Scientist: How does a small helical binder hold a site that mixes charged arginines, exposed proline and tyrosine rings, and a polar loop? The target is the sugar-specific transcriptional regulator TrmB from Halobacteria.

Its sequence is: MSDNEATESLKELGLSTYEARVFITLVEIGSGTAREIASVTDVPRPQVYTTAHDLESRGFISIQQSNPQVFQPVSLDEAKAQLENRFETQRDSVFDYLESLEPATGNEAEENEDVWSITGKTAITERIAKLSRSHRVRVSVCLERMCSQPKQTAR

The 67-residue starting minibinder is: SEYEKNYNIFKSEAEEIKKDNKKEVYDLLEAFKKIYKKKYKDKDPEEKKKIKKLFKDMEKFVKKLLQ

Predicted structure:
């Protein structure tokens, strides 16, 4: 994987272009001042300061309060955990909102009926094992799964 | 103190940049104001007074440095 590909991947995970470039550079050099980072990136020194402080607030780097300041990345395990945490928080937040938009009921009664029938093991197990190859178990189980919501489909 | 550390870091960088680029000194001033405004926005009124003083001192320093 190239540095450009790594930059684009970090951007897809929620970092800005400058944040990704500064973070990758710090991982490569271990630590650095704003001058040092600016000398090896296309990020101007004032932008290195704002970018580094944003990265620090997100938990990707730490700042030693010497003069000049020295920036260093957190461990890669810590950085990965920060990305996972932000994703999970955002996922949960948006899906809590989306669930608040759904009609609340109906499904329970229907779901109890077909979900109970599913406790009979039918559909669900099939799908998982399935993948072909299938030991499946055939699993014959349900167009039903899809029907869970007049409510949902009633749109 | 936190004020003195922040001010001295800014001064040292501004002096170093001024040798080569006056526009970059103004860009640095705005960057540090943005950083500290964000970092201290939820502090009590006494801390906010210190941040306002820090901004004024940084502006004053830049004016002297570049005149």
């Amino acid at each position: 994987m190239s540095d450009n590909e790594a930059t684009e991947s970090l951007k897809e995970l929620g970092l800005s272009t400058y944040e990704a470039r500064v973070f990758i550079t710090l991982v490569e050099i271990g630590s650095g001042t704003a001058r040092e980072i600016a000398s090896v990136t296309d990020v101007p020194r004032p932008q290195v300061y704002t970018t580094a402080h944003d990265l620090e607030s997100r938990g990707f780097i730490s700042i030693q309060q010497s003069n000049p300041q020295v920036f260093q990345p957190v461990s890669l395990d810590e950085a990965k955990a920060q990305l996972e945490n932000r994703f999970e928080t955002q996922r949960d937040s948006v899906f809590d909102y989306l669930e608040s938009l759904e009609p609340a009921t109906g499904n329970e009664a229907e779901e109890n009926e077909d979900v109970w029938s599913i406790t009979g093991k039918t559909a669900i197990t099939e799908r998982i094992a399935k993948l072909s190859r299938s030991h499946r178990v055939r699993v014959s189980v349900c167009l039903e799964r899809m029907c869970s919501q007049p409510k949902q489909t009633a749109r | 103190s936190e004020y003195e550390k922040n001010y001295n870091i800014f001064k040292s960088e501004a002096e170093e940049i001024k040798k080569d680029n006056k526009k970059e000194v103004y860009d640095l001033l705005e960057a540090f104001k943005k950083i500290y405004k964000k970092k201290y926005k939820d502090k009590d009124p006494e801390e906010k007074k210190k941040i306002k003083k820090l901004f004024k001192d940084m502006e004053k320093f830049v004016k002297k440095l570049l005149q």

Colleague: The binder's first helix meets the arginines and the loop, while its second covers the rings. All structures and outcomes here come from computed models of the complex, with nothing measured. Each mutant is built on the running best and compared with it.

Scientist: Take aspartate in place of Glu24 and lysine in place of Tyr26, in the binder's second helix. Glu24 rests against target Pro46, while Tyr26 has no lasting partner.

Colleague: Predicted binding is reduced. Asp24 still meets Pro46, but the binder shifts, gaining a salt bridge to target Arg45 and losing contacts with target Asn67. Either change could be responsible.

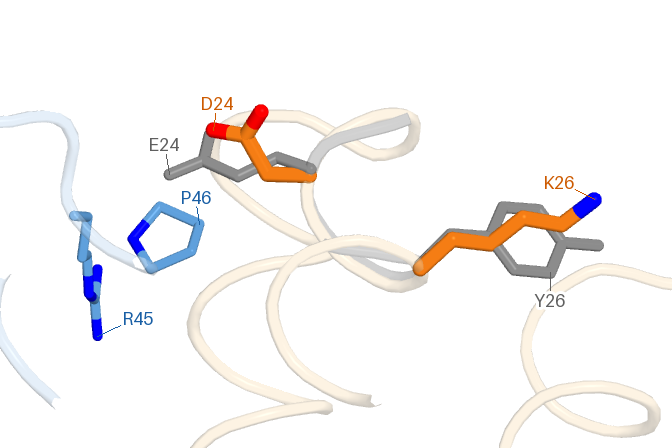
Aspartate in place of Glu24 and lysine in place of Tyr26, with old side chains gray, new ones orange, and target Arg45 and Pro46 blue. Only one of the repeated predictions is pictured each time, with dashes for its possible hydrogen bonds; the text follows the consensus of the predictions, so the two can differ.

Scientist: Further along that helix, Ala31 touches target Pro46, and Ile35 lies against target Tyr49, Thr50 and His53. What about tyrosine in place of Ala31 and leucine in place of Ile35?

Colleague: Computed binding goes down sharply, and the binder has no reliable placement. Tyrosine may crowd a space that fits alanine, though leucine's different shape could also matter.

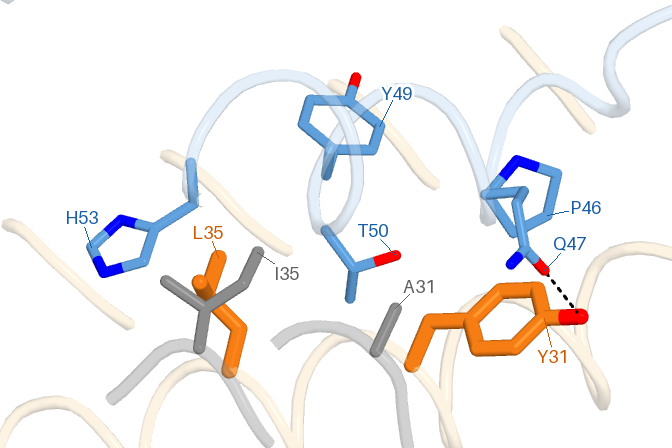
Tyrosine in place of Ala31 and leucine in place of Ile35, with target Pro46, Tyr49 and His53.

Scientist: And methionine in place of Lys39, which only grazes target His53 and Gln65?

Colleague: Predicted binding is essentially unchanged. Methionine finds no steady partner, suggesting a peripheral position. The starting design remains the running best.

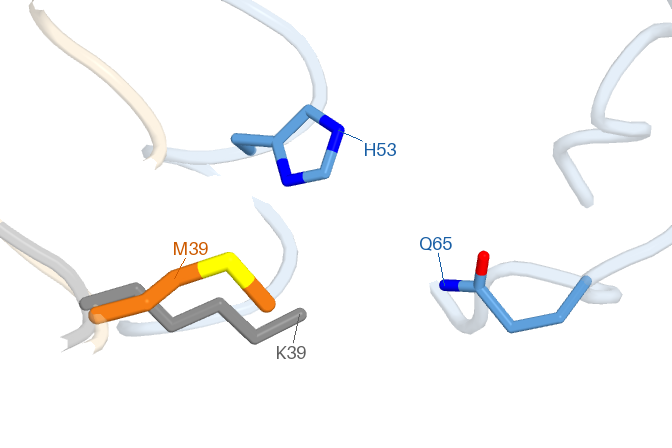
Methionine in place of Lys39, with target His53 and Gln65.

Scientist: Suppose there is asparagine in place of Ala31 and aspartate in place of Ile35, where the binder covers target Pro46 and Tyr49.

Colleague: Computed binding falls a long way, leaving no trustworthy model of the complex. Burying polar groups, especially a charged one, probably costs more in lost hydration than this patch repays.

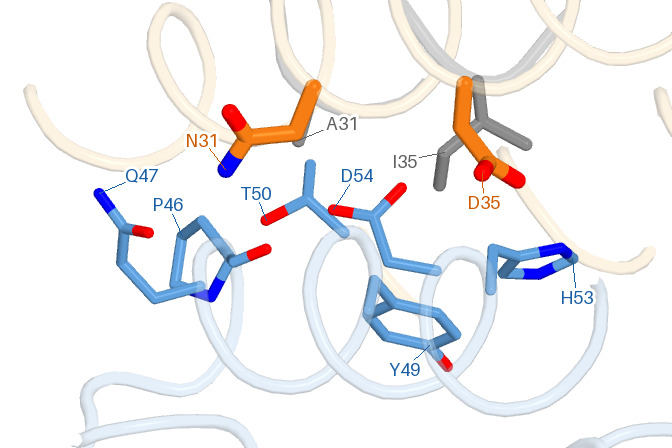
Asparagine in place of Ala31 and aspartate in place of Ile35, overlaid on the earlier pose with target Pro46, Tyr49 and His53.

Scientist: In the first helix, Ile9 contacts target Asn67 and Gln69. How does histidine in place of Ile9 fare alongside glutamine in place of Ile35?

Colleague: Predicted binding is greatly reduced, and the docking is uncertain. Both positions trade hydrocarbon for polar groups, so lost packing is plausible at either.

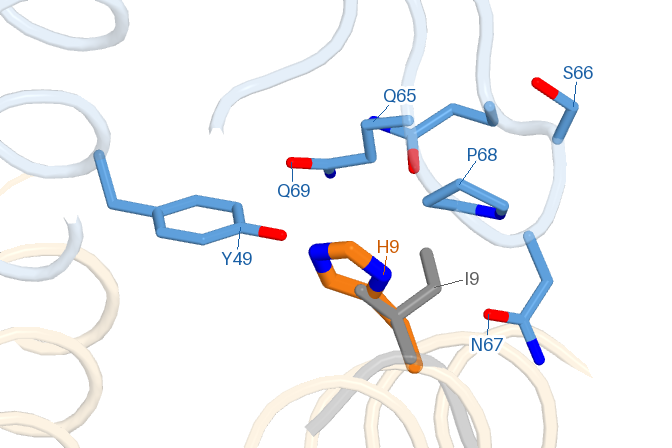
Histidine in place of Ile9, overlaid on the earlier pose with target Asn67 and Gln69.

Scientist: What about tyrosine in place of Asn6, a first-helix residue that brushes target Gln65?

Colleague: Computed binding goes up, and Tyr6 joins the running best. It makes no steady contact with the target, so the contacts don't explain the gain.

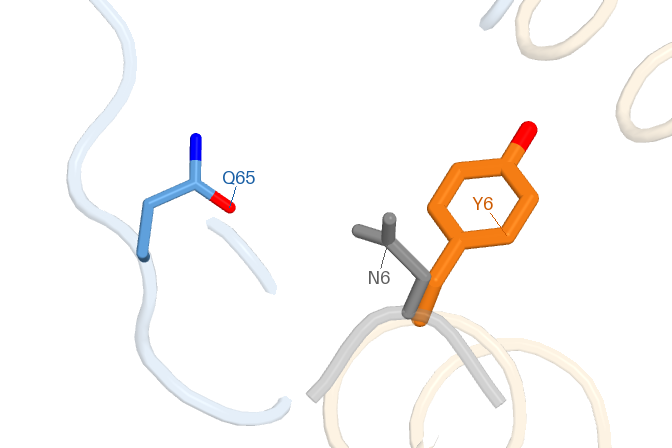
Tyrosine in place of Asn6, with target Gln65.

Scientist: Consider serine in place of Ala31, against target Pro46.

Colleague: Predicted binding is reduced. Serine keeps the packing and hydrogen bonds to the Pro46 backbone, but binder Glu13 loses its hydrogen bond to target Tyr49. The new bond may not repay that loss and the burial of a hydroxyl.

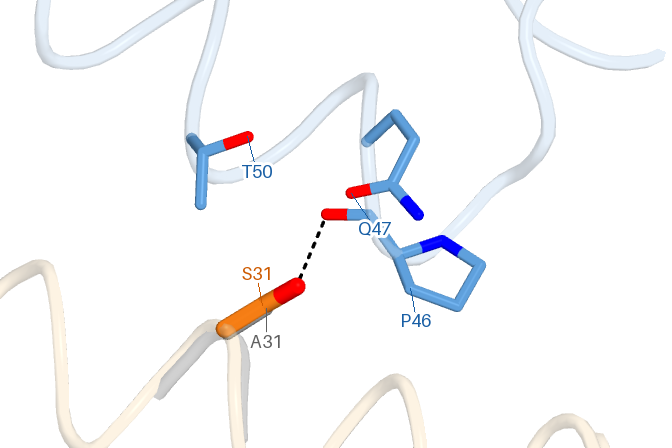
Serine in place of Ala31, with target Pro46, Gln47 and Thr50.

Scientist: Binder Asp27 also lies against target Pro46. What happens with lysine in place of Asp27?

Colleague: There is a large drop in computed binding. Lysine still touches Pro46, but binder Glu16 loses its salt bridges to target Arg35 and Arg45. Reversing a negative charge probably sits poorly with this positive region.

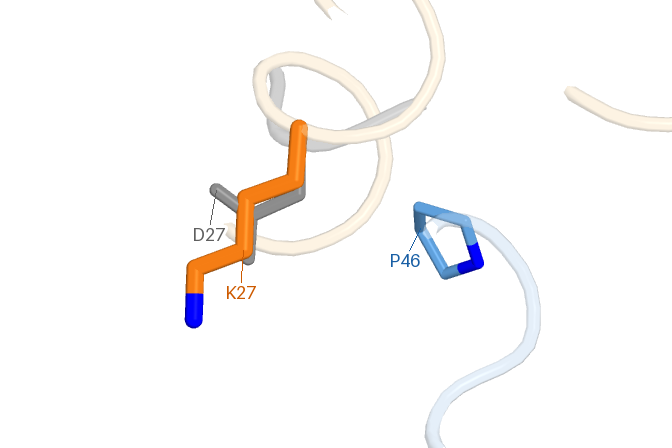
Lysine in place of Asp27, with target Pro46.

Scientist: Binder Ser12 hydrogen bonds to target Asn67. What of glycine in place of Ser12, with serine in place of Ala31 beside target Pro46?

Colleague: Predicted binding is greatly reduced. Gly12 scarcely reaches Asn67, Ser31 again bonds to the Pro46 backbone, and the salt bridges rearrange. Ser31 alone costs less, so glycine seems to add harm, perhaps by removing the hydrogen bond and loosening the first helix.

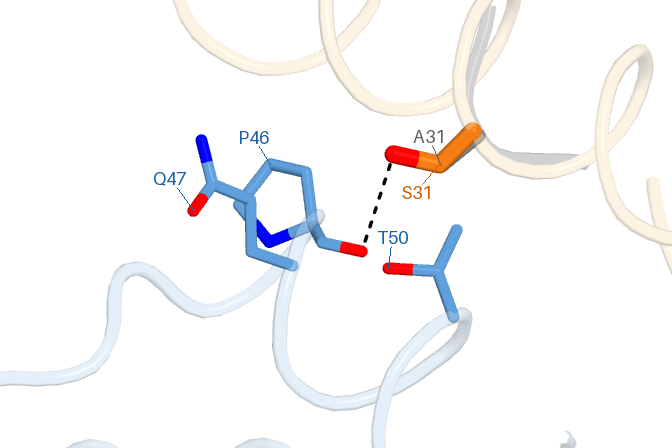
Serine in place of Ala31, with target Pro46, Gln47 and Thr50.

Scientist: Glu13, in the binder's first helix, forms a salt bridge with target Arg45, and both touches and hydrogen bonds to target Tyr49. How about isoleucine in place of Glu13?

Colleague: Computed binding goes down steeply, with no dependable arrangement of the two chains. Isoleucine can supply neither polar interaction, which is the likely cause.

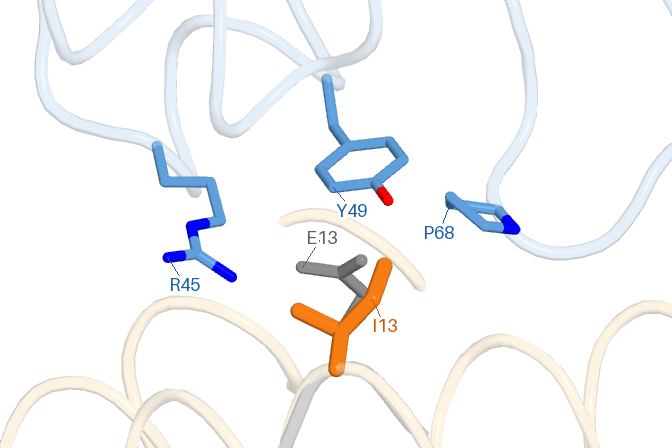
Isoleucine in place of Glu13, overlaid on the earlier pose with target Arg45 and Tyr49.

Scientist: And leucine in place of Phe32, which meets target Tyr49 from the second helix?

Colleague: Predicted binding is much reduced. Leucine still reaches Tyr49, but the binder moves. Being hydrophobic is apparently insufficient here, and the broad aromatic ring may help seat the helix.

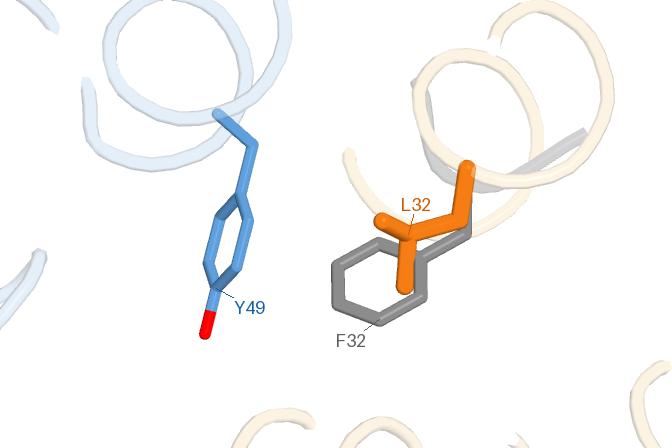
Leucine in place of Phe32, with target Tyr49.

Scientist: What does lysine in place of Glu13 do, at the contact with target Arg45 and Tyr49?

Colleague: It sends computed binding far down, and no convincing placement emerges. A positive side chain presumably repels the arginine that glutamate attracts.

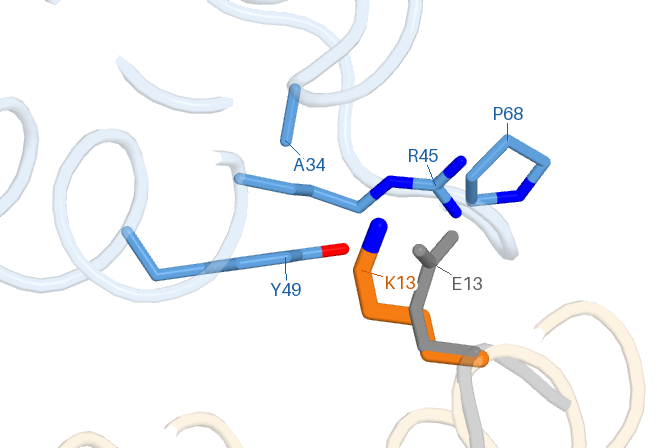
Lysine in place of Glu13, overlaid on the earlier pose with target Arg45 and Tyr49.

Scientist: Take tyrosine in place of Glu24 and asparagine in place of Asp27. Both old residues touch target Pro46.

Colleague: Predicted binding is strongly reduced. Both new residues keep that contact, and Tyr24 also reaches target Pro44, but binder Ala31 comes away from Pro46. Removing two acids near the target's arginines may hurt, even though binder Asp20 picks up a salt bridge to target Arg45.

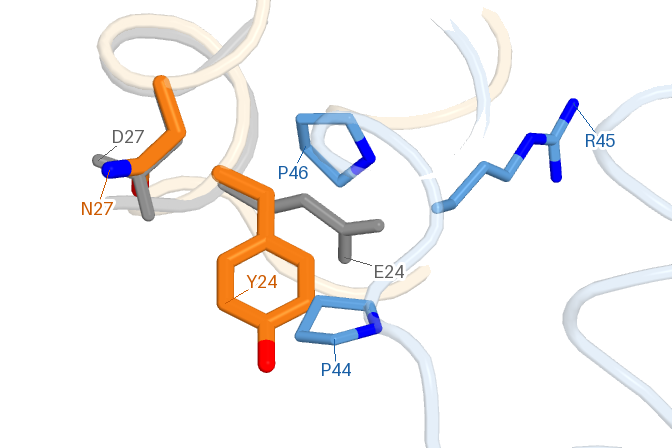
Tyrosine in place of Glu24 and asparagine in place of Asp27, with target Pro44, Arg45 and Pro46.

Scientist: And tyrosine in place of Glu24 by itself?

Colleague: Computed binding goes down, though less far. Tyr24 again spans target Pro44 and Pro46, and binder Ala31 again loses its contact, so the ring may disturb the close fit. The comparison suggests that Asn27 adds its own penalty, consistent with a preference for an acid there.

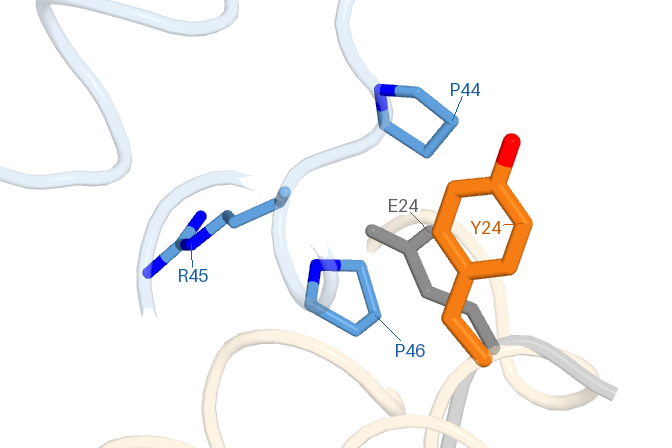
Tyrosine in place of Glu24, with target Pro44, Arg45 and Pro46.

Scientist: Binder Lys38 forms a salt bridge with target Asp54, and Ile9 lies on target Asn67 and Gln69. What about threonine in place of Ile9 and asparagine in place of Lys38?

Colleague: Predicted binding is reduced. Thr9 keeps only Gln69, Asn38 has no steady partner, and binder Glu16 loses its bridge to target Arg45. New loop contacts elsewhere apparently fail to compensate, and the two changes can't be separated.

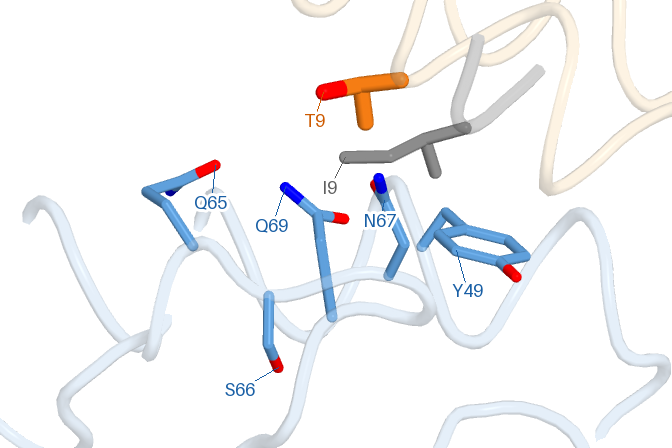
Threonine in place of Ile9, with target Asn67 and Gln69.

Scientist: In the first helix, Lys5 has no lasting target contact, while Glu16 pairs with target Arg35 and Arg45. What about leucine in place of Lys5 and aspartate in place of Glu16?

Colleague: Predicted binding is improved, and both changes enter the running best. Leu5 settles against target Gln65 and Ser66, Asp16 keeps both salt bridges, and binder Glu24 gains a hydrogen bond to the Arg45 backbone. The added packing, the shorter acid or both may account for it.

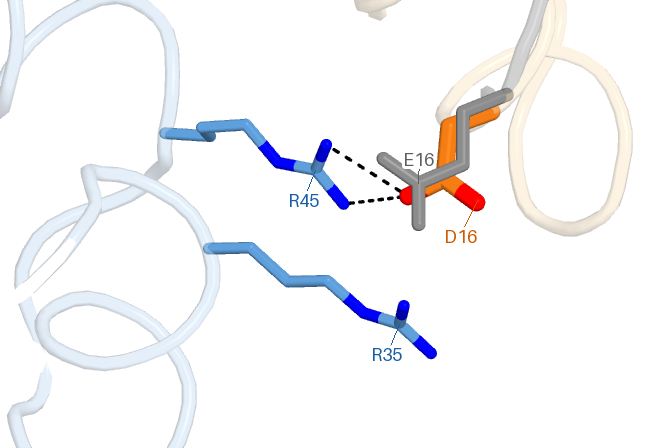
Aspartate in place of Glu16, with target Arg35 and Arg45.

Scientist: Binder Tyr6 now grazes target Gln65, and Ala31 still meets target Pro46. How do leucine in place of Tyr6 and phenylalanine in place of Ala31 fare?

Colleague: Computed binding drops sharply. Leu6 only brushes target Gln69, while Phe31 spreads over target Pro46, Gln47 and Thr50. Binder Glu24 loses its hydrogen bond and Lys38 its salt bridge. The ring may wedge the surfaces apart, though losing Tyr6 could contribute.

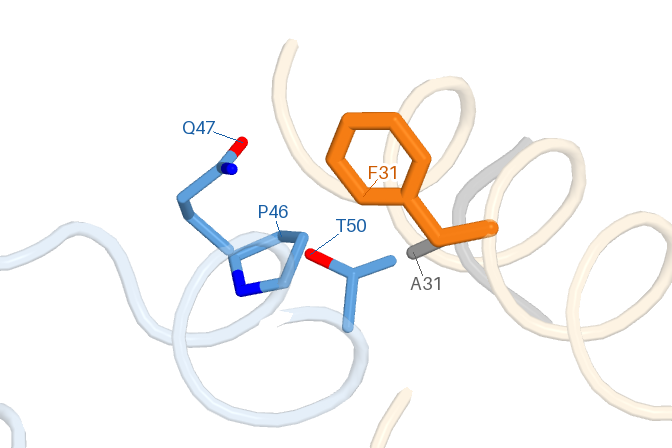
Phenylalanine in place of Ala31, with target Pro46, Gln47 and Thr50.

Scientist: Consider aspartate in place of Glu13, the partner of target Arg45 and Tyr49.

Colleague: Predicted binding stays about level. Aspartate preserves the salt bridge, hydrogen bond and packing, which suggests that the carboxylate matters more than side-chain length. The running best keeps Glu13.

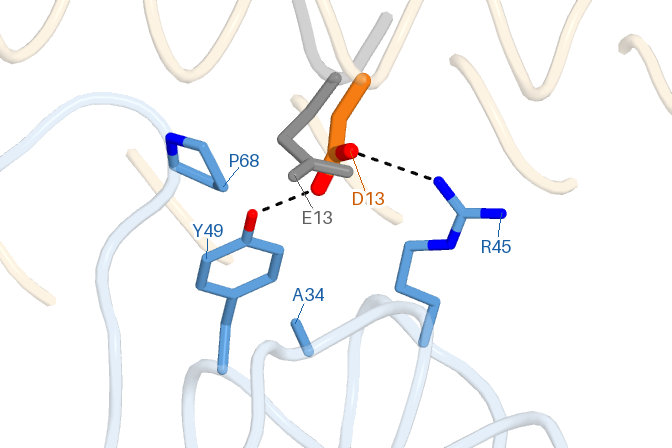
Aspartate in place of Glu13, with target Arg45 and Tyr49.

Scientist: What about tyrosine in place of Glu13 at that same contact, with tryptophan in place of Leu5, which rests on target Gln65 and Ser66?

Colleague: Computed binding goes down heavily, and the binder can't be placed with confidence. Loss of the carboxylate would fit the other mutants at position 13, although tryptophan's bulk may also interfere.

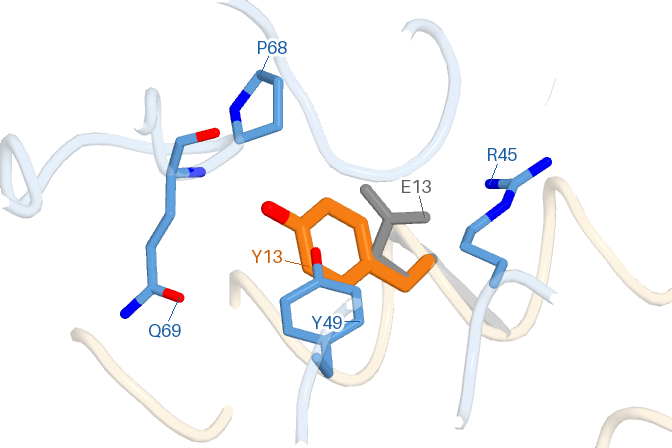
Tyrosine in place of Glu13, overlaid on the earlier pose with target Arg45 and Tyr49.

Scientist: Which design comes out best overall?

Colleague: The one with leucine in place of Lys5, tyrosine in place of Asn6 and aspartate in place of Glu16. Its predicted binding is improved over the start, and its interface is modelled with confidence.

Its sequence is: SEYELYYNIFKSEAEDIKKDNKKEVYDLLEAFKKIYKKKYKDKDPEEKKKIKKLFKDMEKFVKKLLQ

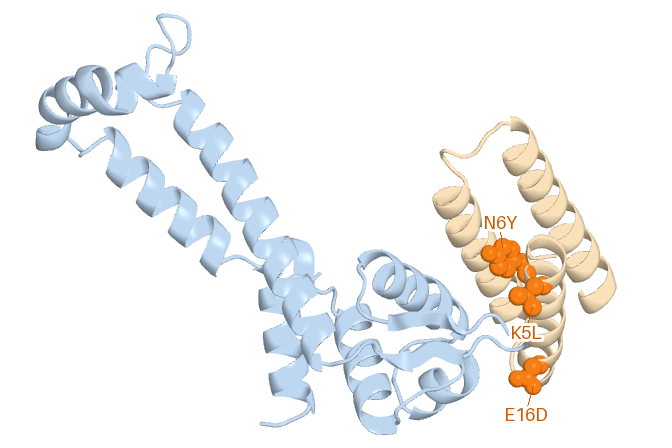
The whole final complex, with the target pale blue, the binder pale orange and side chains that differ from the start as orange spheres.

Scientist: So what does this target want from a binder?

Colleague: The predictions favor acids facing the target's arginines. Binder position 13 takes glutamate or aspartate to engage target Arg45 and Tyr49, and an acid at 16 bridges target Arg35 and Arg45. Beside target Pro46, they favor keeping binder Glu24 and Asp27.

Over the target's proline and tyrosine rings, the favored binder surface is nonpolar and closely fitted, with a small Ala31, an aromatic Phe32, and the aliphatic Leu28 and Ile35. Binder Leu5, Asn8, Ile9 and Ser12 hold the target loop through packing and hydrogen bonds, and Lys38 pairs with target Asp54. Support for Leu28, Ile35 and these edge positions is less direct, since none is changed alone. Tyr6 is favored without a clear explanation in the contacts.

The predictions argue against removing the acid at 13 or 27, putting tyrosine at 24 or glycine at 12, shrinking Phe32 to leucine, or making position 31 bulky or polar. An extra contact tends not to raise computed binding here when it displaces interactions the binder already makes.